The target is a nucleotidyltransferase domain-containing protein from uncultured Adlercreutzia sp.

Target sequence: MAKIEKRYPLSLSDEYLDRVIDSIVGAVDTEQIYVFGSYARGEETPASDLDLYVVTDDDRGRFKCMDDIAWALMWMDMPKDVLANTVEEFNTRRKTLSAVESMVDREGVLLYG

Starting nanobody (VHH) binder, numbered sequentially along the chain: DVQLVESGGGSVQAGGSLRLSCAASGKISHIVPMGWFRQAPGKEREGVAAGKIRSDGTYYADSVKGRFTVSLDNAENTVYLQMNSLKPEDTALYYCAAQVFRRADDGQPILRWYWGQGTQVTVSS

Structure prediction before any mutation:
Amino acid sequence: MAKIEKRYPLSLSDEYLDRVIDSIVGAVDTEQIYVFGSYARGEETPASDLDLYVVTDDDRGRFKCMDDIAWALMWMDMPKDVLANTVEEFNTRRKTLSAVESMVDREGVLLYG
Amino acid sequence: DVQLVESGGGSVQAGGSLRLSCAASGKISHIVPMGWFRQAPGKEREGVAAGKIRSDGTYYADSVKGRFTVSLDNAENTVYLQMNSLKPEDTALYYCAAQVFRRADDGQPILRWYWGQGTQVTVSS
């Protein structure tokens, strides 16, 4: 069962978000998924990408995990940007002002985990 | 800075064939999958066919299995869609799509999704 936290409304249907969650969780060992960027800020337009950050414990390495996520999401009809990193890297980098993970920490909407 | 350029669309009689191609160019370090979507008037965009660069993975929508074949040229970063036994129901704007590794501002790898402008396929009965 995918966990969905609806603290901050997203402009996407629950069905669509569930498909995103299930696809990622089925592809890699997933600890958390965040939405960030314009969708998380409520500033999205029809042309906006869905920005996703995946916190993973998968031991196959970062690029292999991102490849598998990319394939799993190929059929979602919306433009997406995807980043992934380990739990350790996420927890370290969320404290670093210049890192993308600090933006995820500040504005991210927890989609799963 | 990555561009997808489709070609090969056009008009054909039912039962005919067309071959679409889509070339990716620009700042490309690594493409993961490439594929095709289509959108008919008044309908939602749907996935048609896709293939993984550098592996054997392929996907086809049920409505096109056995009639359409996706293939990839890794050296040219190009995906093809061979469309045989075309039906009027295949009439749509066909979009190429690719996921490409890029670098975020902090140097991290990011998968970014790119789309072409689309190429029209019209199948007459």
């Amino acid at each position: 069962m995918a966990k969905i936290e609806k603290r901050y409304p997203l402009s996407l249907s629950d069905e669509y978000l569930d498909r995103v969650i299930d696809s990622i969780v089925g592809a890699v060992d997933t600890e958390q998924i965040y939405v960030f960027g314009s969708y998380a800020r409520g500033e999205e337009t029809p042309a906006s990408d869905l920005d996703l950050y995946v916190v993973t414990d998968d031991d196959r390495g970062r690029f292999k995990c991102m490849d598998d996520i990319a394939w799993a999401l190929m059929w979602m009809d919306m433009p997406k940007d995807v980043l992934a990193n380990t739990v350790e890297e996420f927890n370290t980098r969320r404290k670093t002002l210049s890192a993308v993970e600090s933006m995820v920490d500040r504005e991210g909407v927890l989609l799963y985990g | 800075d990555v561009q997808l350029v489709e070609s090969g669309g056009g008009s054909v009689q039912a039962g005919g064939s067309l071959r679409l191609s889509c070339a990716a160019s620009g700042k490309i370090s690594h493409i993961v999958p490439m594929g095709w979507f289509r959108q008919a008037p008044g309908k939602e965009r749907e996935g048609v066919a896709a293939g993984k660069i550098r592996s054997d993975g392929t996907y086809y929508a049920d409505s096109v299995k056995g009639r359409f074949t996706v293939s990839l040229d890794n050296a040219e970063n190009t995906v093809y869609l061979q469309m045989n036994s075309l039906k009027p129901e295949d009439t749509a704007l066909y979009y190429c799509a690719a996921q490409v590794f890029r670098r975020a501002d902090d140097g991290q790898p990011i998968l970014r999704w790119y789309w072409g402008q689309g190429t029209q396929v019209t199948v007459s009965s």

All structures and binding effects described here are computational predictions, not experimental findings.

The p.Pro33Val variant is predicted to bind the target far worse than the starting design, which serves as the reference. In CDR1, binder Pro33 rests against target helix residues Ala70 and Trp71 and the adjoining Met74. The valine variant cannot be placed reliably on the target, so its contacts offer no explanation.

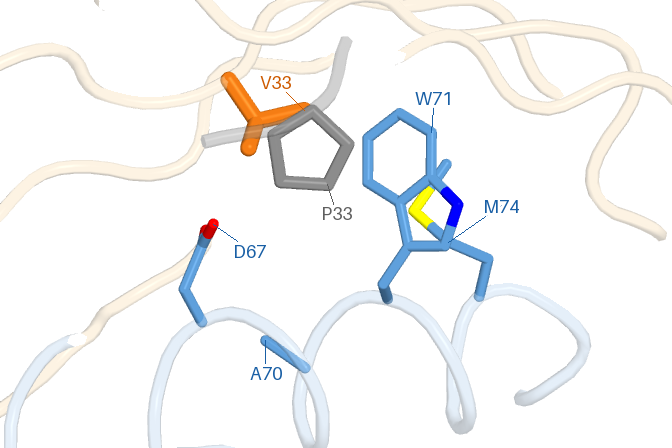
Close-up of p.Pro33Val, with the old side chain in gray, the new one in orange and target Asp67, Ala70, Trp71 and Met74 in blue. Here and below, any dashes link polar atoms that lie close in one sampled model; the description keeps to bonds found in a majority of the models.

With p.Leu111Phe in place, the binder is expected to bind worse than the reference. Leu111, in CDR3, touches target Met66 and Ala70 and forms a main-chain hydrogen bond with target Val82. Phenylalanine keeps that bond but lies against target Phe63, Met66 and Asp67, while binder Pro33 and Ala50 lose target Met74. The larger ring may shift how the binder sits in this background.

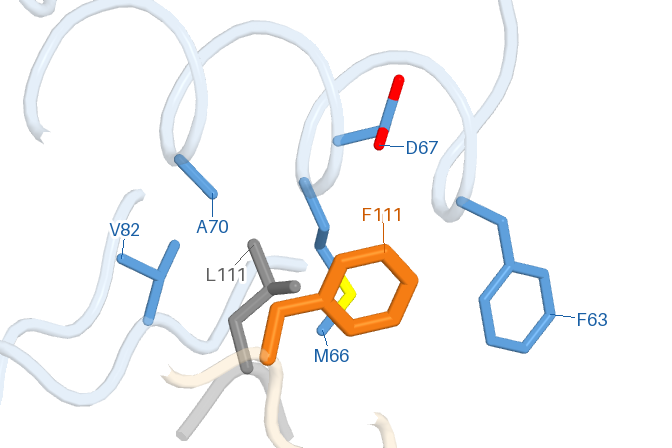
The p.Leu111Phe substitution with target Phe63, Met66, Asp67, Ala70 and Val82.

Following p.Ile110Thr, the modelled complex is far less stable. Ile110, in CDR3, lies across target strand residues Asp81 and Leu83, whereas threonine reaches only Leu83. Binder Asp106 also loses its packing against target Val100. A smaller, more polar side chain probably covers this strand less well.

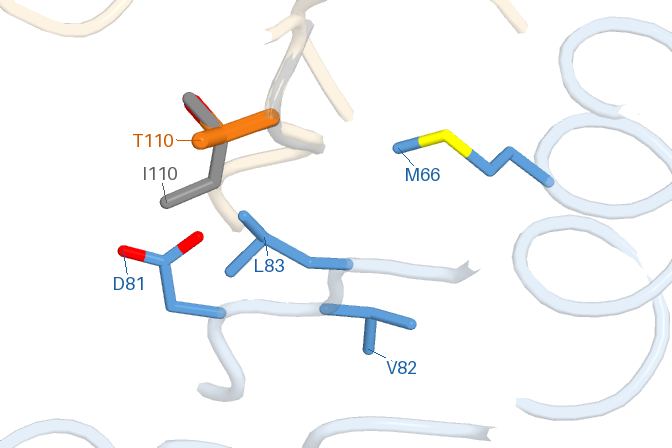
The p.Ile110Thr substitution with target Met66, Asp81, Val82 and Leu83.

If p.Asp106Ile is introduced, the binder is predicted to be a far looser partner. Asp106, in CDR3, forms a salt bridge with target Arg93 and a hydrogen bond to the backbone of target Val100, despite the like charge of target Glu101 nearby. The variant has no dependable bound structure, but isoleucine's hydrocarbon side chain could supply neither polar interaction.

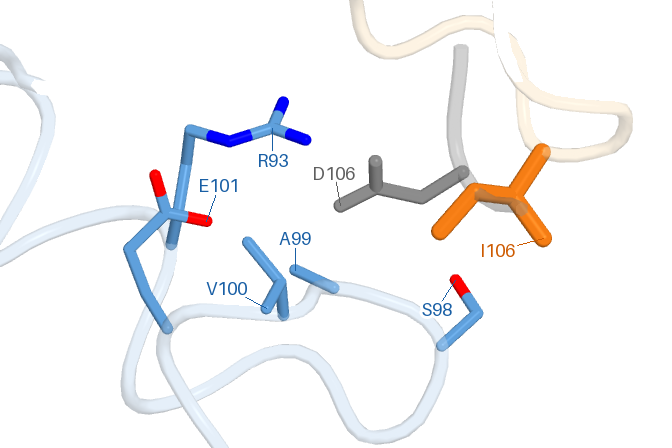
The p.Asp106Ile substitution with target Arg93, Ala99, Val100 and Glu101.

Grafting p.Gly51Pro onto the reference greatly loosens its predicted grip. Both glycine and proline at this CDR2 position only graze target Trp71. In the variant, however, binder Lys52 and Tyr59 lose their contacts with that tryptophan, suggesting that proline's restricted backbone distorts the segment that presents them.

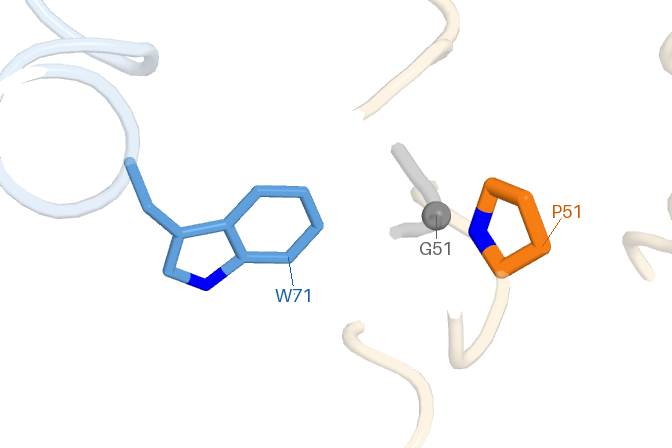
The p.Gly51Pro substitution with target Trp71.

The p.Ile110Pro variant is computed to bind far worse. The original CDR3 isoleucine covers target Asp81 and Leu83, and no trustworthy placement emerges for the variant. Proline lacks an amide hydrogen and fits poorly in strands, so it may disturb the neighbouring backbone pairing between binder Leu111 and target Val82.

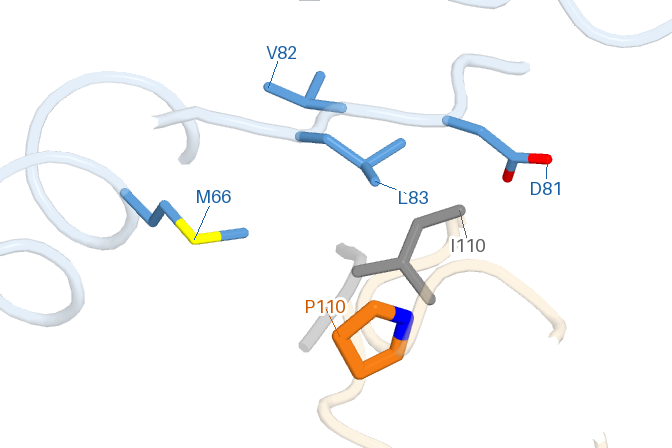
The p.Ile110Pro variant laid onto the earlier design's pose, with target Met66, Asp81, Val82 and Leu83.

With p.Trp113Phe in place, the binder is expected to bind better, and this variant becomes the reference. Trp113, in CDR3, contacts target Leu73, Met74, Pro79 and Lys80. Phenylalanine gives up the first two, adds target Met78 and preserves the main-chain hydrogen bond with Lys80. Elsewhere, binder Arg45 gains target Asp77 and binder Pro109 gains target Met66, although binder Phe37 and Ala50 lose target Met74. The smaller aromatic ring may settle more comfortably against this target loop.

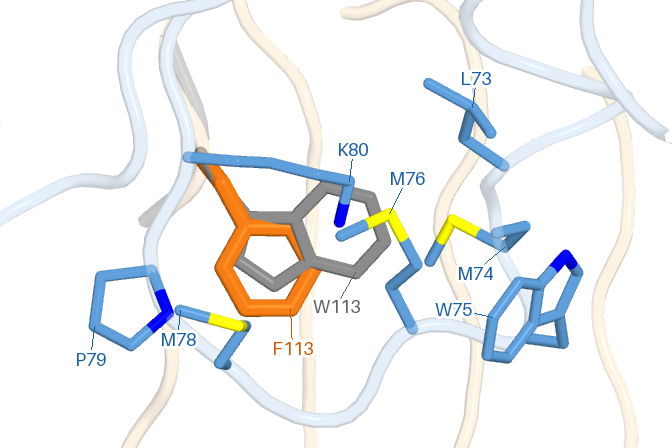
The p.Trp113Phe substitution with target Leu73, Met74, Met78, Pro79 and Lys80.

Following p.Leu111Arg, the complex is predicted to be less stable than that of the new reference. Arginine retains the CDR3 leucine's contacts and adds a salt bridge with target Asp67, but binder Val32 loses that aspartate and binder Pro33 loses target Ala70. The ion pair may not repay the cost of placing a charge on a largely nonpolar patch.

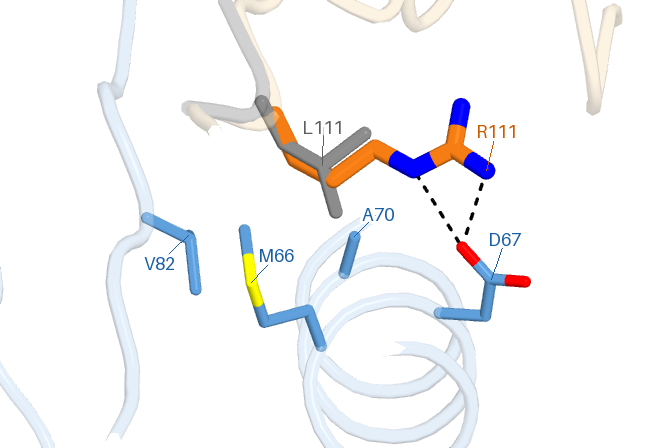
The p.Leu111Arg substitution with target Met66, Asp67, Ala70 and Val82.

If p.Pro33Phe is introduced, the binder is modelled as a looser partner. Phenylalanine in CDR1 meets target Ala70, Trp71 and Met74, as proline does. Other contacts rearrange, with binder Val32 losing target Asp67 and binder Phe113 losing target Met78. Accommodating the bulky ring plausibly compromises the fit elsewhere.

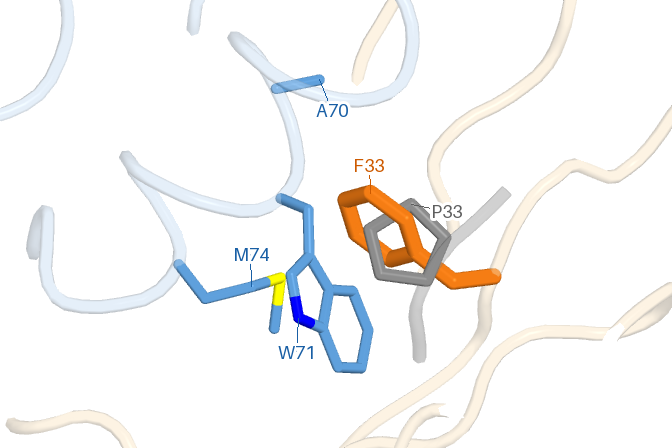
The p.Pro33Phe substitution with target Ala70, Trp71 and Met74.

Adding p.Ile110Arg to the reference greatly weakens its computed hold on the target. Arginine still lies against target Asp81 and Leu83 and gains a salt bridge with the former. As with threonine here, binder Asp106 loses its packing against target Val100, and binder Phe37 and Arg45 also lose target Asp77. This CDR3 site appears to prefer a branched, nonpolar side chain to a complementary charge.

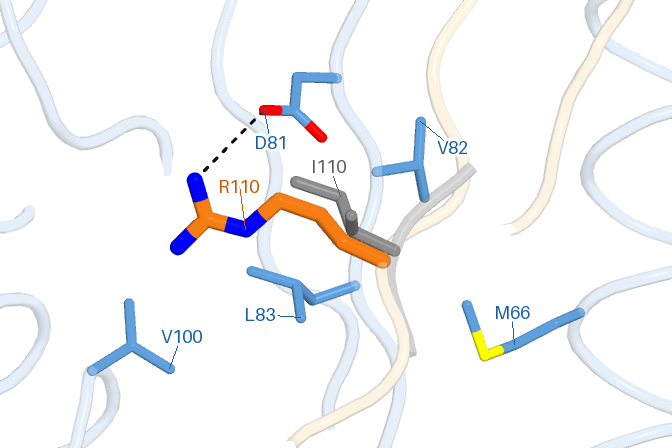
The p.Ile110Arg substitution with target Asp81, Leu83 and Val100.

The p.Leu111Phe variant, now made alongside binder Phe113, is predicted to bind about as well as the reference, and leucine is retained. The ring keeps target Met66 and Ala70 and also nestles against target Ile69, Leu73 and Val82. These gains may be offset as binder Phe101 loses target Phe63 and binder Phe113 loses target Met78. The same substitution is unfavorable beside binder Trp113, so the smaller neighbour may leave it more room.

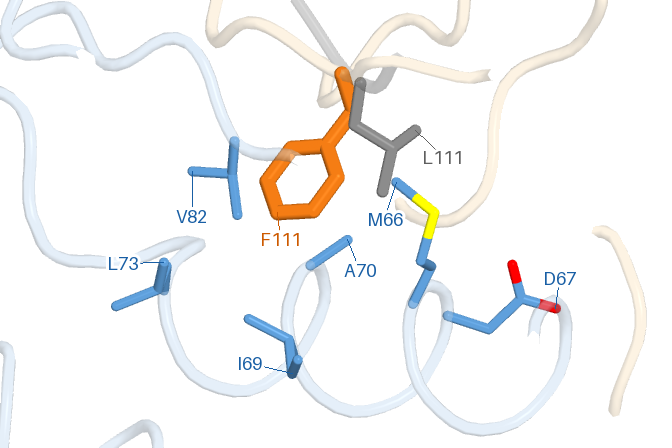
The p.Leu111Phe substitution with target Met66, Ile69, Ala70, Leu73 and Val82.

With p.Pro33Val added to the current reference, the binder is expected to bind better, and the substitution is carried forward with p.Trp113Phe. Valine in CDR1 keeps target Ala70 and Trp71 but releases target Met74, which binder Tyr59 now contacts. Binder Leu111 also gains packing against target Val82. This variant differs from the far worse p.Pro33Val variant of the starting design only at binder position 113, so the benefit depends on that residue, perhaps through a change in how the binder is seated.

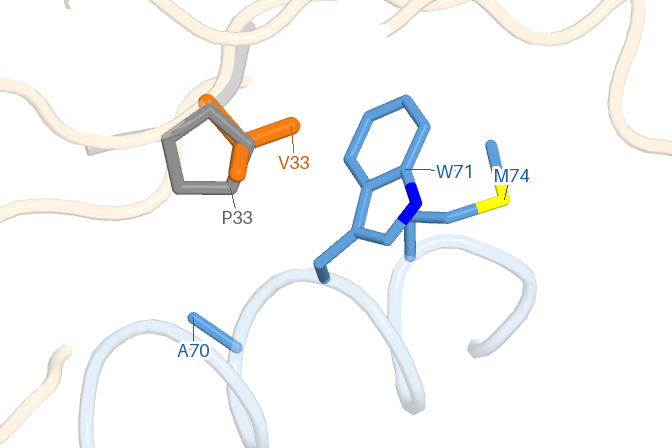
The p.Pro33Val substitution with target Ala70, Trp71 and Met74.

Following p.Asp106Gly, the modelled complex is far less stable. Glycine makes no persistent contact, leaving this CDR3 position without its salt bridge to target Arg93 or its hydrogen bond to target Val100. Binder Phe113 also loses target Met78 and Pro79. Any relief of repulsion from target Glu101 seems insufficient to offset the missing anchor.

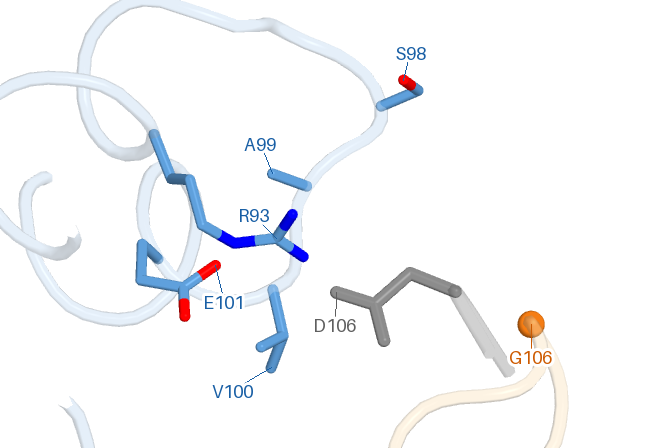
The p.Asp106Gly substitution with target Arg93, Ala99, Val100 and Glu101.

If p.Pro109Ile is introduced, the binder is predicted to be a much looser partner. Pro109, in CDR3, sits against target helix residues Arg62, Phe63 and Met66, of which isoleucine keeps only Phe63. Neighbouring binder Gln108 acquires contacts with target Asn85 and Arg93, suggesting that the loop rearranges without proline's constraint.

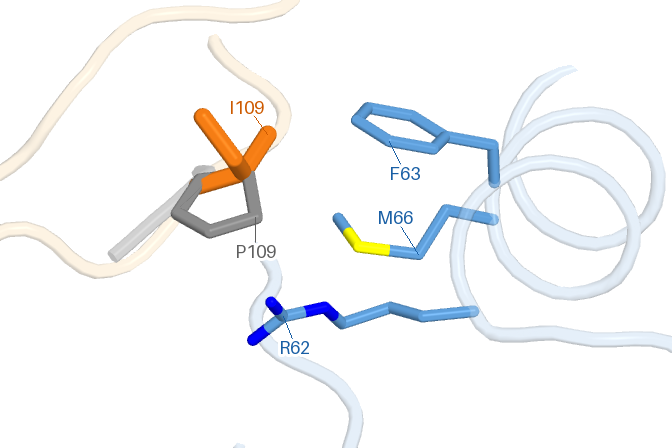
The p.Pro109Ile substitution with target Arg62, Phe63 and Met66.

Grafting p.Thr58Trp onto the reference loosens its predicted grip. Thr58, in CDR2, only brushes target Trp71, and tryptophan finds no consistent partner. Binder Tyr59 loses target Met74, while binder Phe37 exchanges target Met76 and Asp77 for Met74. The added bulk may perturb nearby packing, although the contacts do not identify a clear cause.

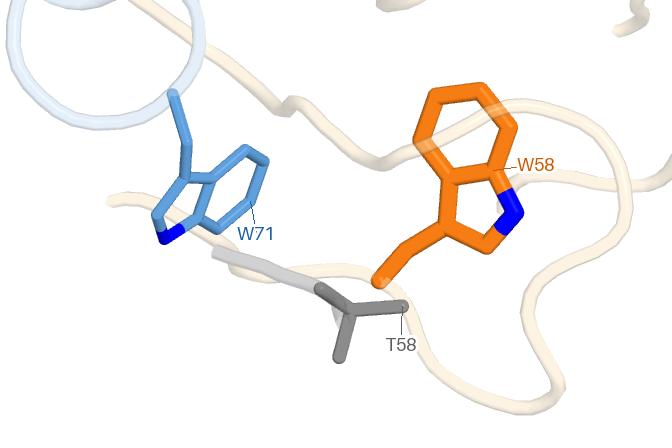
The p.Thr58Trp substitution with target Trp71.

The p.Lys52Arg variant is computed to bind better and becomes the reference. Lys52, in CDR2, only leans on target Trp71. Arginine preserves this contact and adds salt bridges with target Asp67 and Asp68, with no contact changes elsewhere. Because both side chains are positive, the gain probably reflects arginine's longer reach and its broad guanidinium group, which can engage adjacent carboxylates.

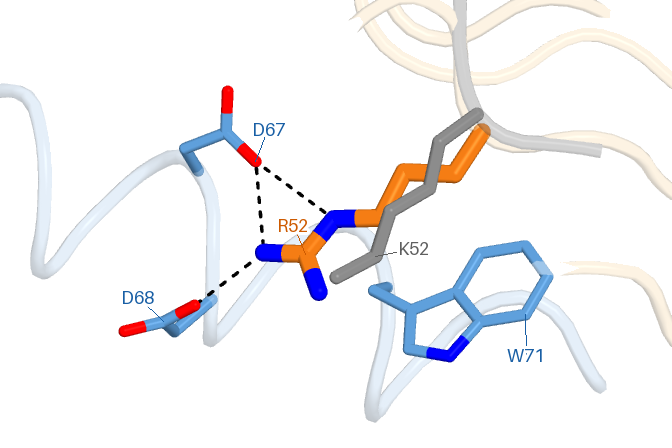
The p.Lys52Arg substitution with target Asp67, Asp68 and Trp71.

With p.Asp106Glu in place, the binder is expected to bind worse. Glutamate keeps the charge at this CDR3 position but only skims target Arg93, Ser98 and Val100, losing aspartate's salt bridge and hydrogen bond. A new salt bridge between binder Arg54 and target Asp67 apparently does not compensate. The extra methylene likely carries the carboxylate out of position.

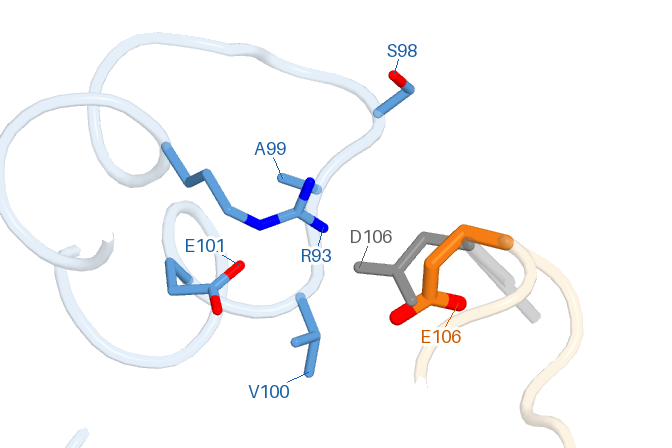
The p.Asp106Glu substitution with target Arg93, Ser98, Val100 and Glu101.

Following p.Ile110Val, the complex is predicted to be about equally stable, and the reference keeps isoleucine. Valine maintains the CDR3 contacts with target Asp81 and Leu83, and no others change. It resembles threonine in shape but lacks the hydroxyl, which suggests that nonpolar character matters more here than isoleucine's additional carbon.

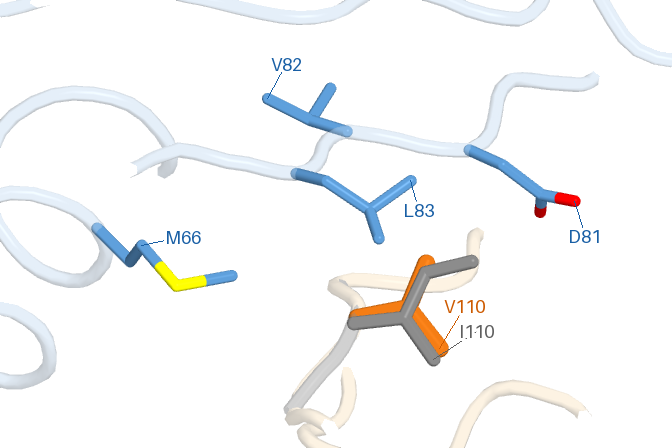
The p.Ile110Val substitution with target Met66, Asp81, Val82 and Leu83.

The best design overall is p.Pro33Val + p.Lys52Arg + p.Trp113Phe. It is predicted to bind far better than the starting design, and its interface is modelled with confidence.

Final sequence: DVQLVESGGGSVQAGGSLRLSCAASGKISHIVVMGWFRQAPGKEREGVAAGRIRSDGTYYADSVKGRFTVSLDNAENTVYLQMNSLKPEDTALYYCAAQVFRRADDGQPILRFYWGQGTQVTVSS

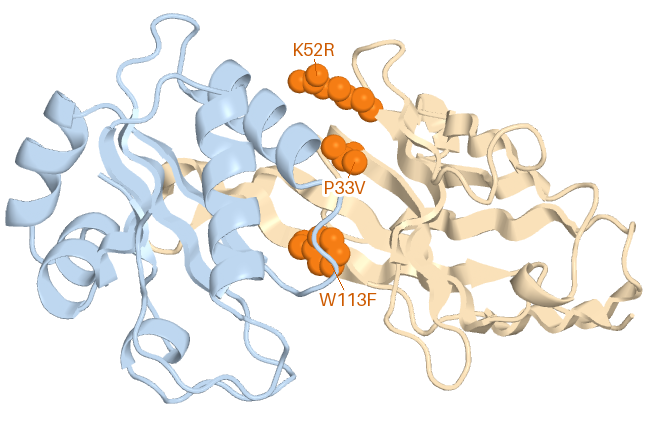
The whole final complex, with the target in pale blue, the binder in pale orange and the side chains that differ from the start as orange spheres.

The predictions favor a binder whose CDR3 carries much of the interface, pairing its backbone with target Lys80 and Val82. Within this loop, they favor aspartate at 106 facing target Arg93 and Val100, proline at 109 against the target helix, and isoleucine or valine at 110 over target Asp81 and Leu83. Binder position 113 suits phenylalanine better than tryptophan, and with that change position 111 accepts either leucine or phenylalanine.

Outside CDR3, the models favor packing around target Trp71, with arginine at binder position 52 also reaching target Asp67 and Asp68. Valine is preferred at binder position 33 alongside Phe113, but is strongly disfavored alongside Trp113. The predictions argue against proline at binder positions 51 and 110, bulky aromatics at 33 and 58, polar side chains at 110, and lengthening or removing the carboxylate side chain at 106. They also disfavor trading the nonpolar residues at binder positions 110 and 111 for arginine, even when a salt bridge results.